# Design review: a minibinder for Giardia dolichyldiphosphatase

The target is dolichyldiphosphatase, a PAP2 family protein from Giardia intestinalis. The site is almost entirely helical and largely hydrophobic, with some polar side chains among the leucines, methionines and aromatics. A 65-residue minibinder lies against it with two helices.

Target sequence: MILSFDGHMLFHLASQLYPMYTGLWIFCAWLCCSLQKAKSDKTLLAVGCVMLTNPAVSYALKHLLHQPRPCSPDPGMPSAHAFWAAGLSAALFLAAHSQCSRSLSASTTKLAALRLYAYVACFTAPLVAAERIYSREHTIAQVAVGLPLGALYTLLVWGPIKWLSDTIACTLDSIVSRMAKDKGRKAM

Starting binder sequence: MSPEEKEKEYRRRVRAIRNPIQAGQLKFVIKLVIELTKESPALGIAATIFLFWFLFQIKEQNKAD

All structures and mutation effects here come from computational prediction, and none has been measured. Each mutant is made from and compared with the working design, meaning the best sequence up to that point.

## 1. D65Q

Asp65, the binder's last residue, sits in a loop and only grazes target Gln16. With D65Q, the binder is predicted to hold the target about as tightly as before. Gln65 finds no lasting partner, which suggests that this end of the chain contributes little. The starting sequence remains the working design.

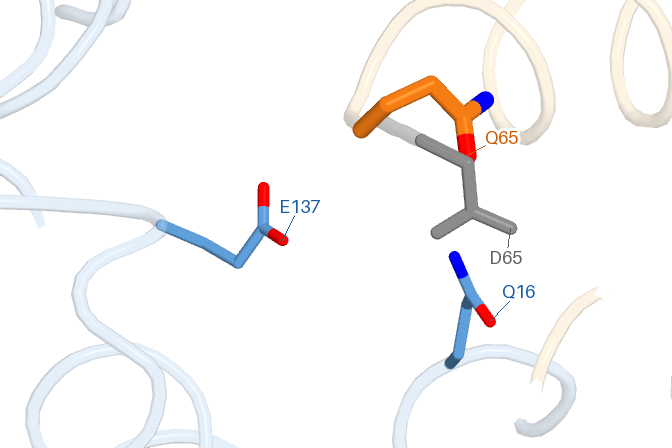
D65Q near target Gln16 and Glu137, with the old side chain in gray, the new one in orange and target residues in blue. In every panel, a dashed line is a polar contact in that particular model; a bond that most other predictions lack is treated as absent in the text.

## 2. Y10F

Tyr10, in the binder's first helix, hydrogen-bonds to target His8 and rests against His8 and Met9. According to the prediction, the Y10F mutant binds better than the working design. Phe10 gives up the hydrogen bond but touches target Phe5 and His12 as well as His8 and Met9. Removing the hydroxyl probably lets the side chain settle into this partly nonpolar patch. Y10F is carried forward.

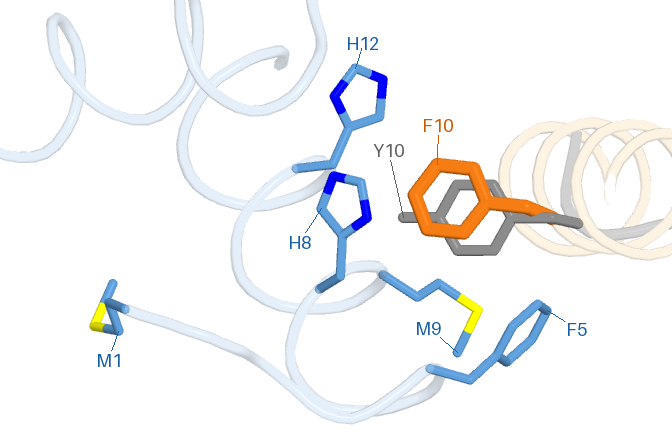
Y10F among target Met1, Phe5, His8, Met9 and His12.

## 3. Q22W

Binder Gln22, also in the first helix, lies against target Leu17 and Met20. When Q22W modifies the binder, its predicted affinity holds steady. Trp22 meets the same two residues, so the large ring appears to find no useful extra surface. The mutation is set aside.

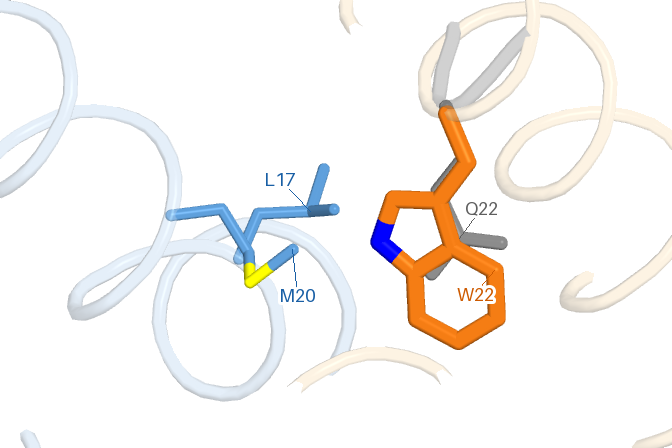
Q22W beside target Leu17 and Met20.

## 4. F50W

Phe50, in the binder's second helix, covers target Gly23, Leu24 and Phe27. In the computed ranking, F50W is a setback. Trp50 keeps Gly23 and Phe27 and reaches target Gly48 and Leu52, but leaves Leu24, while binder Leu36 and Glu39 both lose target Met179. The bulkier ring may fit only by shifting the surrounding interface. Phe50 stays.

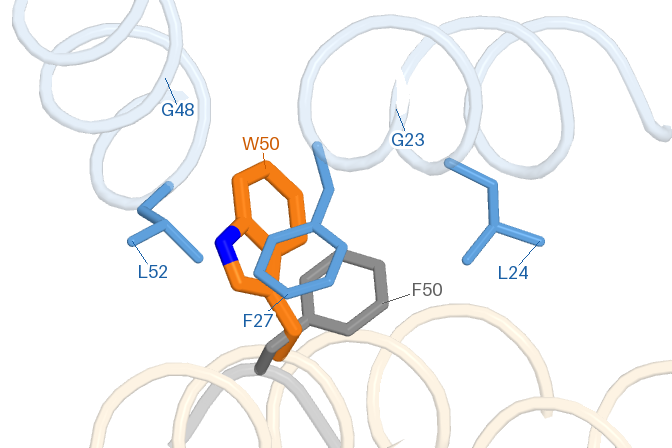
F50W with target Gly23, Leu24, Phe27, Gly48 and Leu52.

## 5. Q61T

Near the end of the second helix, binder Gln61 hydrogen-bonds with target Gln16 and contacts Gln16, Leu17 and Met20. Modelled binding improves after Q61T. Thr61 simply leans on Gln16 without those hydrogen bonds, and binder Ile58 regains a contact with target Met20 that disappeared with Y10F. The shorter side chain may leave its neighbours room to pack, though the contacts alone do not explain the gain. Q61T joins the working design.

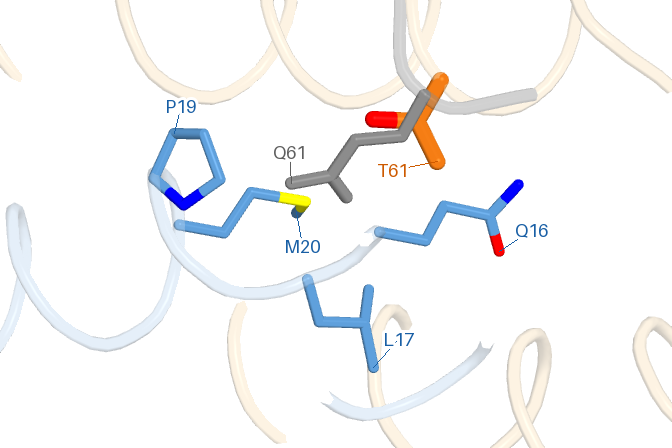
Q61T alongside target Gln16, Leu17, Pro19 and Met20.

## 6. R18A

Binder Arg18 extends from the first helix to hydrogen-bond with target Gln16 and lie along Leu17. With R18A, the binder is expected to hold the target more loosely. Ala18 makes neither interaction and only brushes target Leu13. Arginine's long stem and polar tip likely suit this spot, where a leucine adjoins a glutamine. Arg18 is retained.

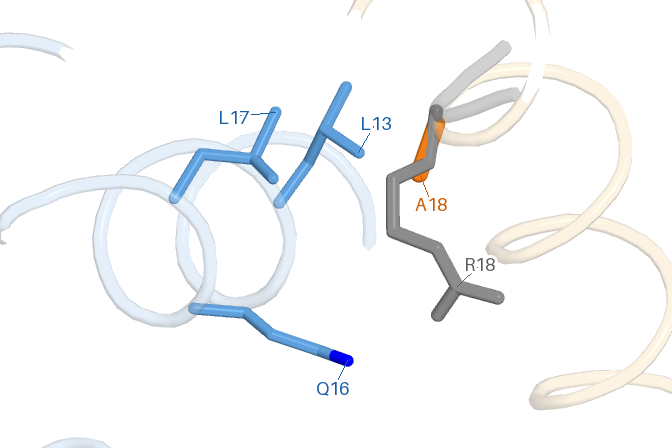
R18A near target Leu13, Gln16 and Leu17.

## 7. V14I

Val14, in the binder's first helix, touches target His12 and Leu13. The V14I mutant is predicted to bind much as the working design does. Ile14 keeps both contacts and adds target Met9, so there seems to be room for the extra carbon but little reward for it. Val14 stays.

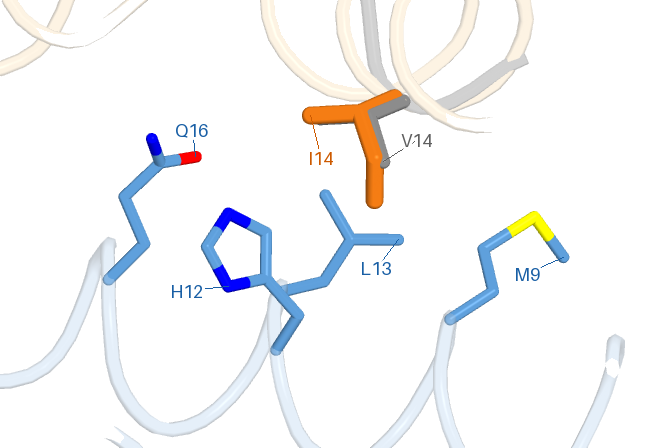
V14I facing target Met9, His12, Leu13 and Gln16.

## 8. L36M

Late in the first helix, binder Leu36 contacts target Phe27 and Met179. L36M leaves the computed affinity about level. Met36 keeps only Phe27, while binder Leu43 picks up target Met179, so the two changes may offset each other. The working design is unchanged.

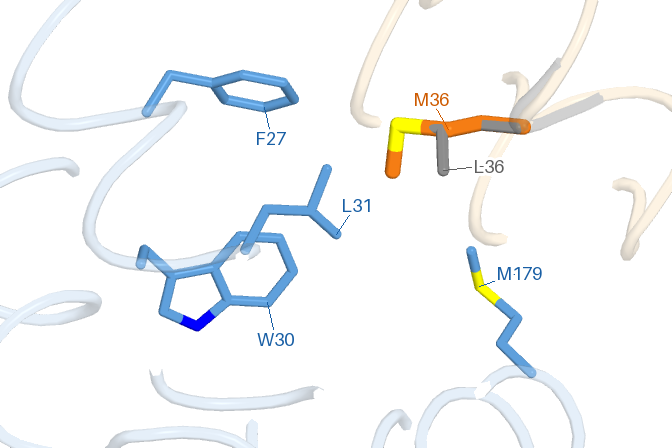
L36M with target Phe27, Trp30, Leu31 and Met179.

## 9. Q22I

In the current working design, binder Gln22 touches only target Met20. The prediction for Q22I amounts to a neutral change. Ile22 adds target Leu17, but neighbouring binder Ile21 loses it. Taken with Q22W, this suggests that the position tolerates hydrophobic side chains without benefiting from them. Gln22 remains.

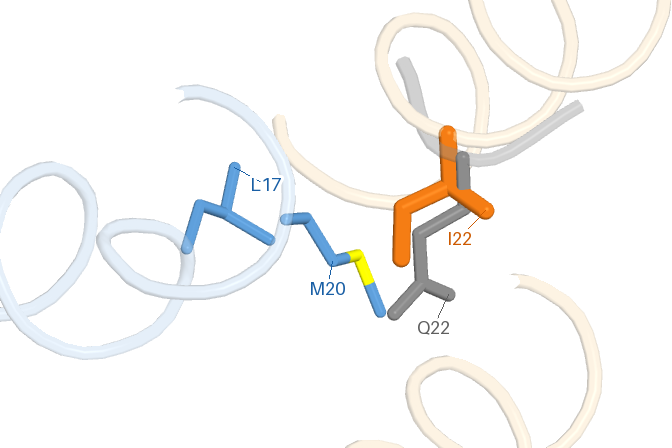
Q22I next to target Leu17 and Met20.

## 10. I21P

Binder Ile21 sits within the first helix, against target Leu17. Predicted binding deteriorates sharply after I21P. The mutant cannot be placed reliably on the target, so its contacts are unknown. Proline lacks the backbone amide hydrogen that a helix uses, and a second one directly after binder Pro20 probably distorts this segment. Ile21 is kept.

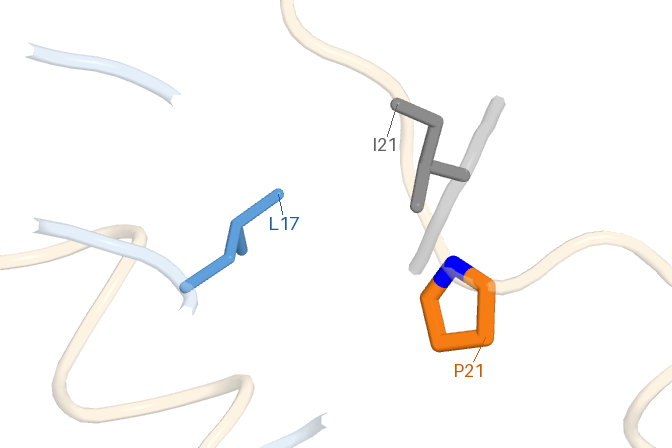
I21P near target Leu17, with the mutant superimposed on the earlier design's pose.

## 11. F28V

Phe28, in the binder's first helix, rests on target Leu24 and Cys28. With F28V, the binder is expected to bind about as tightly as the working design. Val28 has no consistent target contact, which implies that the ring's packing here is dispensable. The mutation is not adopted.

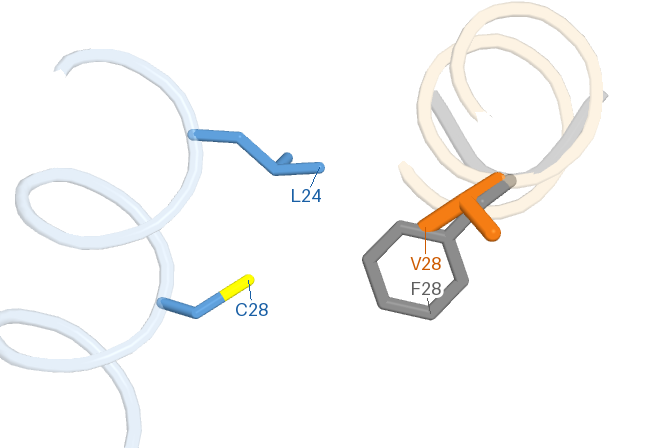
F28V opposite target Leu24 and Cys28.

## 12. F10V

Binder Phe10, introduced earlier, contacts target Phe5, His8, Met9 and His12. According to the prediction, the F10V mutant binds about as well as the working design. Val10 keeps all but His12. Elsewhere, binder Glu7 and Arg11 reach target Arg136 and Ser135 respectively, while binder Arg13 loses its salt bridge to target Asp6. Nonpolar character may matter more than a ring at position 10, although these shifts could be compensating. Phe10 stays.

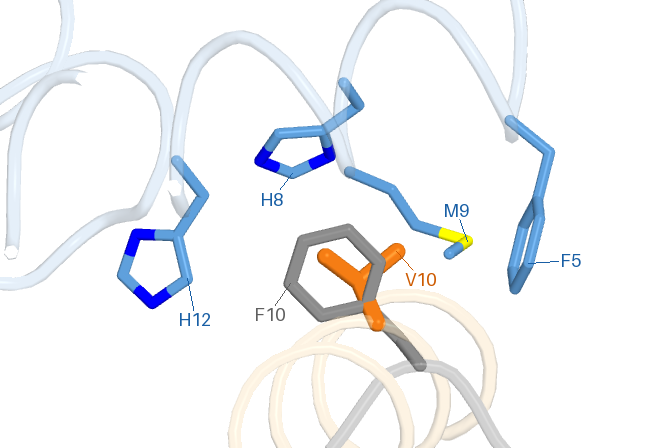
F10V among target Phe5, His8, Met9 and His12.

## 13. A47K

Ala47, in the binder's second helix, makes only glancing contact with target Phe27. Once A47K is introduced, predicted affinity falls steeply. Lys47 likewise just skims Phe27, so the contacts do not account for the drop. A plausible cause is the cost of putting a long, charged side chain in tight, hydrophobic surroundings. Ala47 is retained.

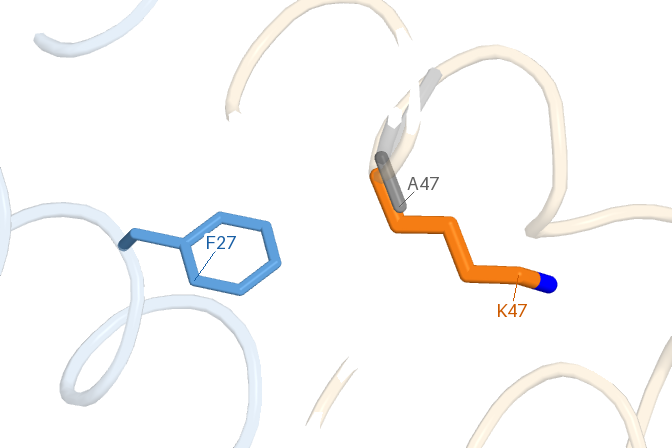
A47K beside target Phe27.

## 14. F50T

Binder Phe50 still spans target Gly23, Leu24 and Phe27. F50T comes out as a predicted setback. Thr50 loses all three and scarcely reaches target Leu52, and binder Phe56 parts from target Pro55. Since both threonine and tryptophan fare worse, phenylalanine appears well matched to this patch in size and shape, and it stays.

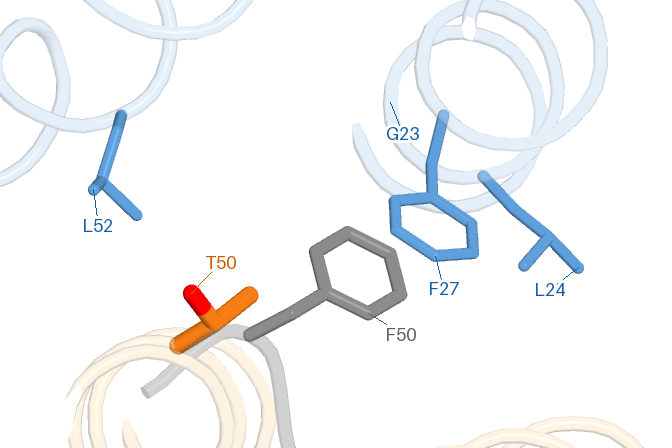
F50T with target Gly23, Leu24, Phe27 and Leu52.

## 15. I58L

Ile58, in the binder's second helix, lies against target Met20. Modelled binding remains comparable after I58L. Leu58 makes the same contact, suggesting that the flexible methionine accommodates either branching pattern. The working design keeps Ile58.

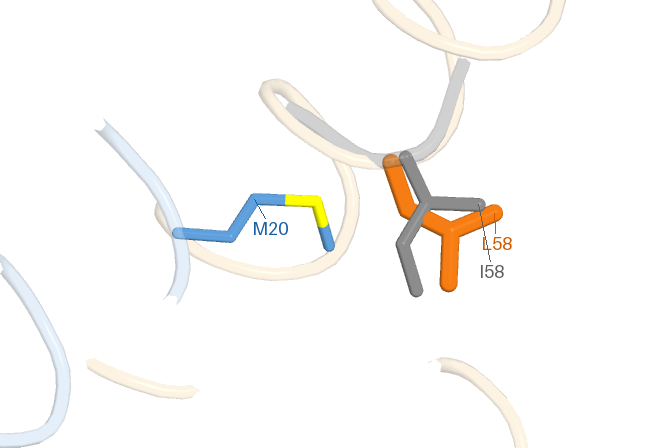
I58L next to target Met20.

## 16. L43Y

Near the start of the second helix, binder Leu43 contacts target Leu172 and Ile175. With L43Y, the binder is predicted to grip the target more tightly. Tyr43 trades those partners for target Trp30, Leu31, Ser34, Leu35 and Val176. Binder Ala46 and Ala47 also settle onto target Trp30 and Phe27 respectively, though binder Leu36 leaves Phe27. The aromatic ring probably fills a space between target helices more completely than leucine does. L43Y is carried forward.

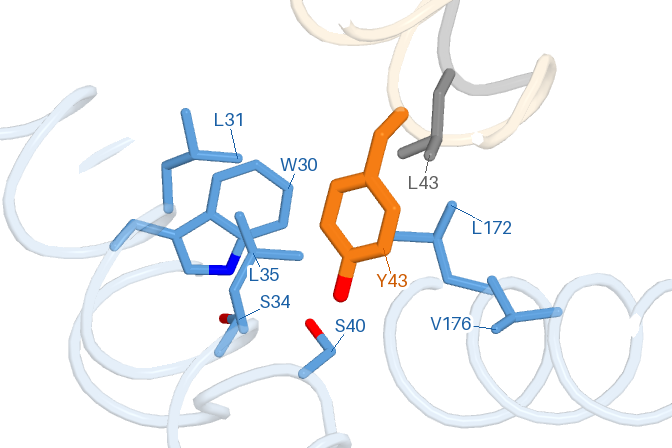
L43Y among target Trp30, Leu31, Ser34, Leu35, Leu172 and Val176.

## 17. T48I

Thr48, in the binder's second helix, has no persistent contact with the target. The T48I mutant is predicted to bind much like the working design. Ile48 also stays clear of the target, so its added hydrophobic surface presumably goes unused. Thr48 remains.

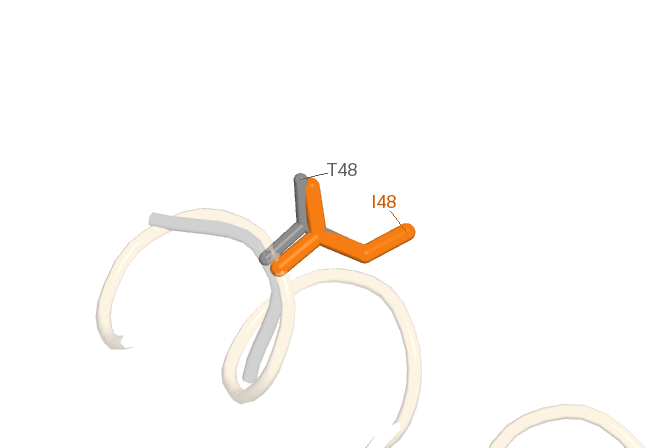
T48I, with no target residue close enough to be drawn.

## The resulting design

The best design overall carries Y10F, Q61T and L43Y. It is predicted to bind far better than the starting sequence, and its interface is modelled with confidence.

Final binder sequence: MSPEEKEKEFRRRVRAIRNPIQAGQLKFVIKLVIELTKESPAYGIAATIFLFWFLFQIKETNKAD

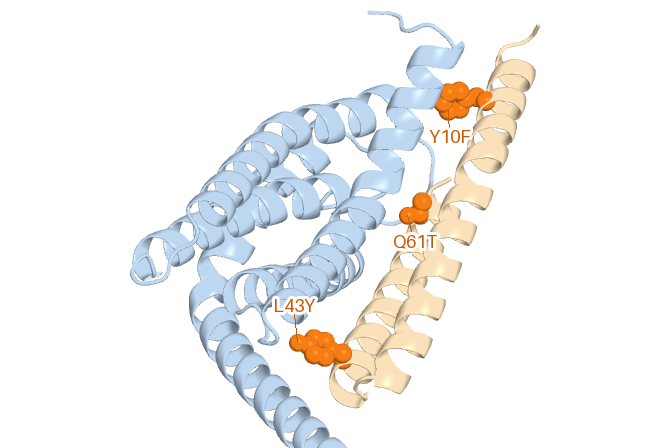
The whole final complex, with the target in pale blue, the binder in pale orange and side chains that differ from the start as orange spheres.

## What this target wants from a binder

The predictions favor well-fitted hydrophobic packing along both binder helices. On the first, they favor a nonpolar residue at position 10 against target Phe5, His8 and Met9, where phenylalanine and valine perform similarly. They also favor keeping Arg18, which reaches target Gln16 and Leu17.

On the second helix, they favor tyrosine at 43 beside target Trp30 and Leu31, a small uncharged residue such as alanine at 47, phenylalanine at 50 over target Gly23, Leu24 and Phe27, and threonine over glutamine at 61. Binder Trp53 packs against target Gly23, Leu52, Pro55 and Trp84, and binder Arg13 pairs with target Asp6, but neither is tested by mutation.

The substitutions tried at binder positions 14, 22, 28, 36, 48, 58 and 65 make little predicted difference, even when they add a contact. The predictions argue against trimming Arg18 to alanine or making Phe50 larger or much smaller, and most strongly against proline at 21 and lysine at 47.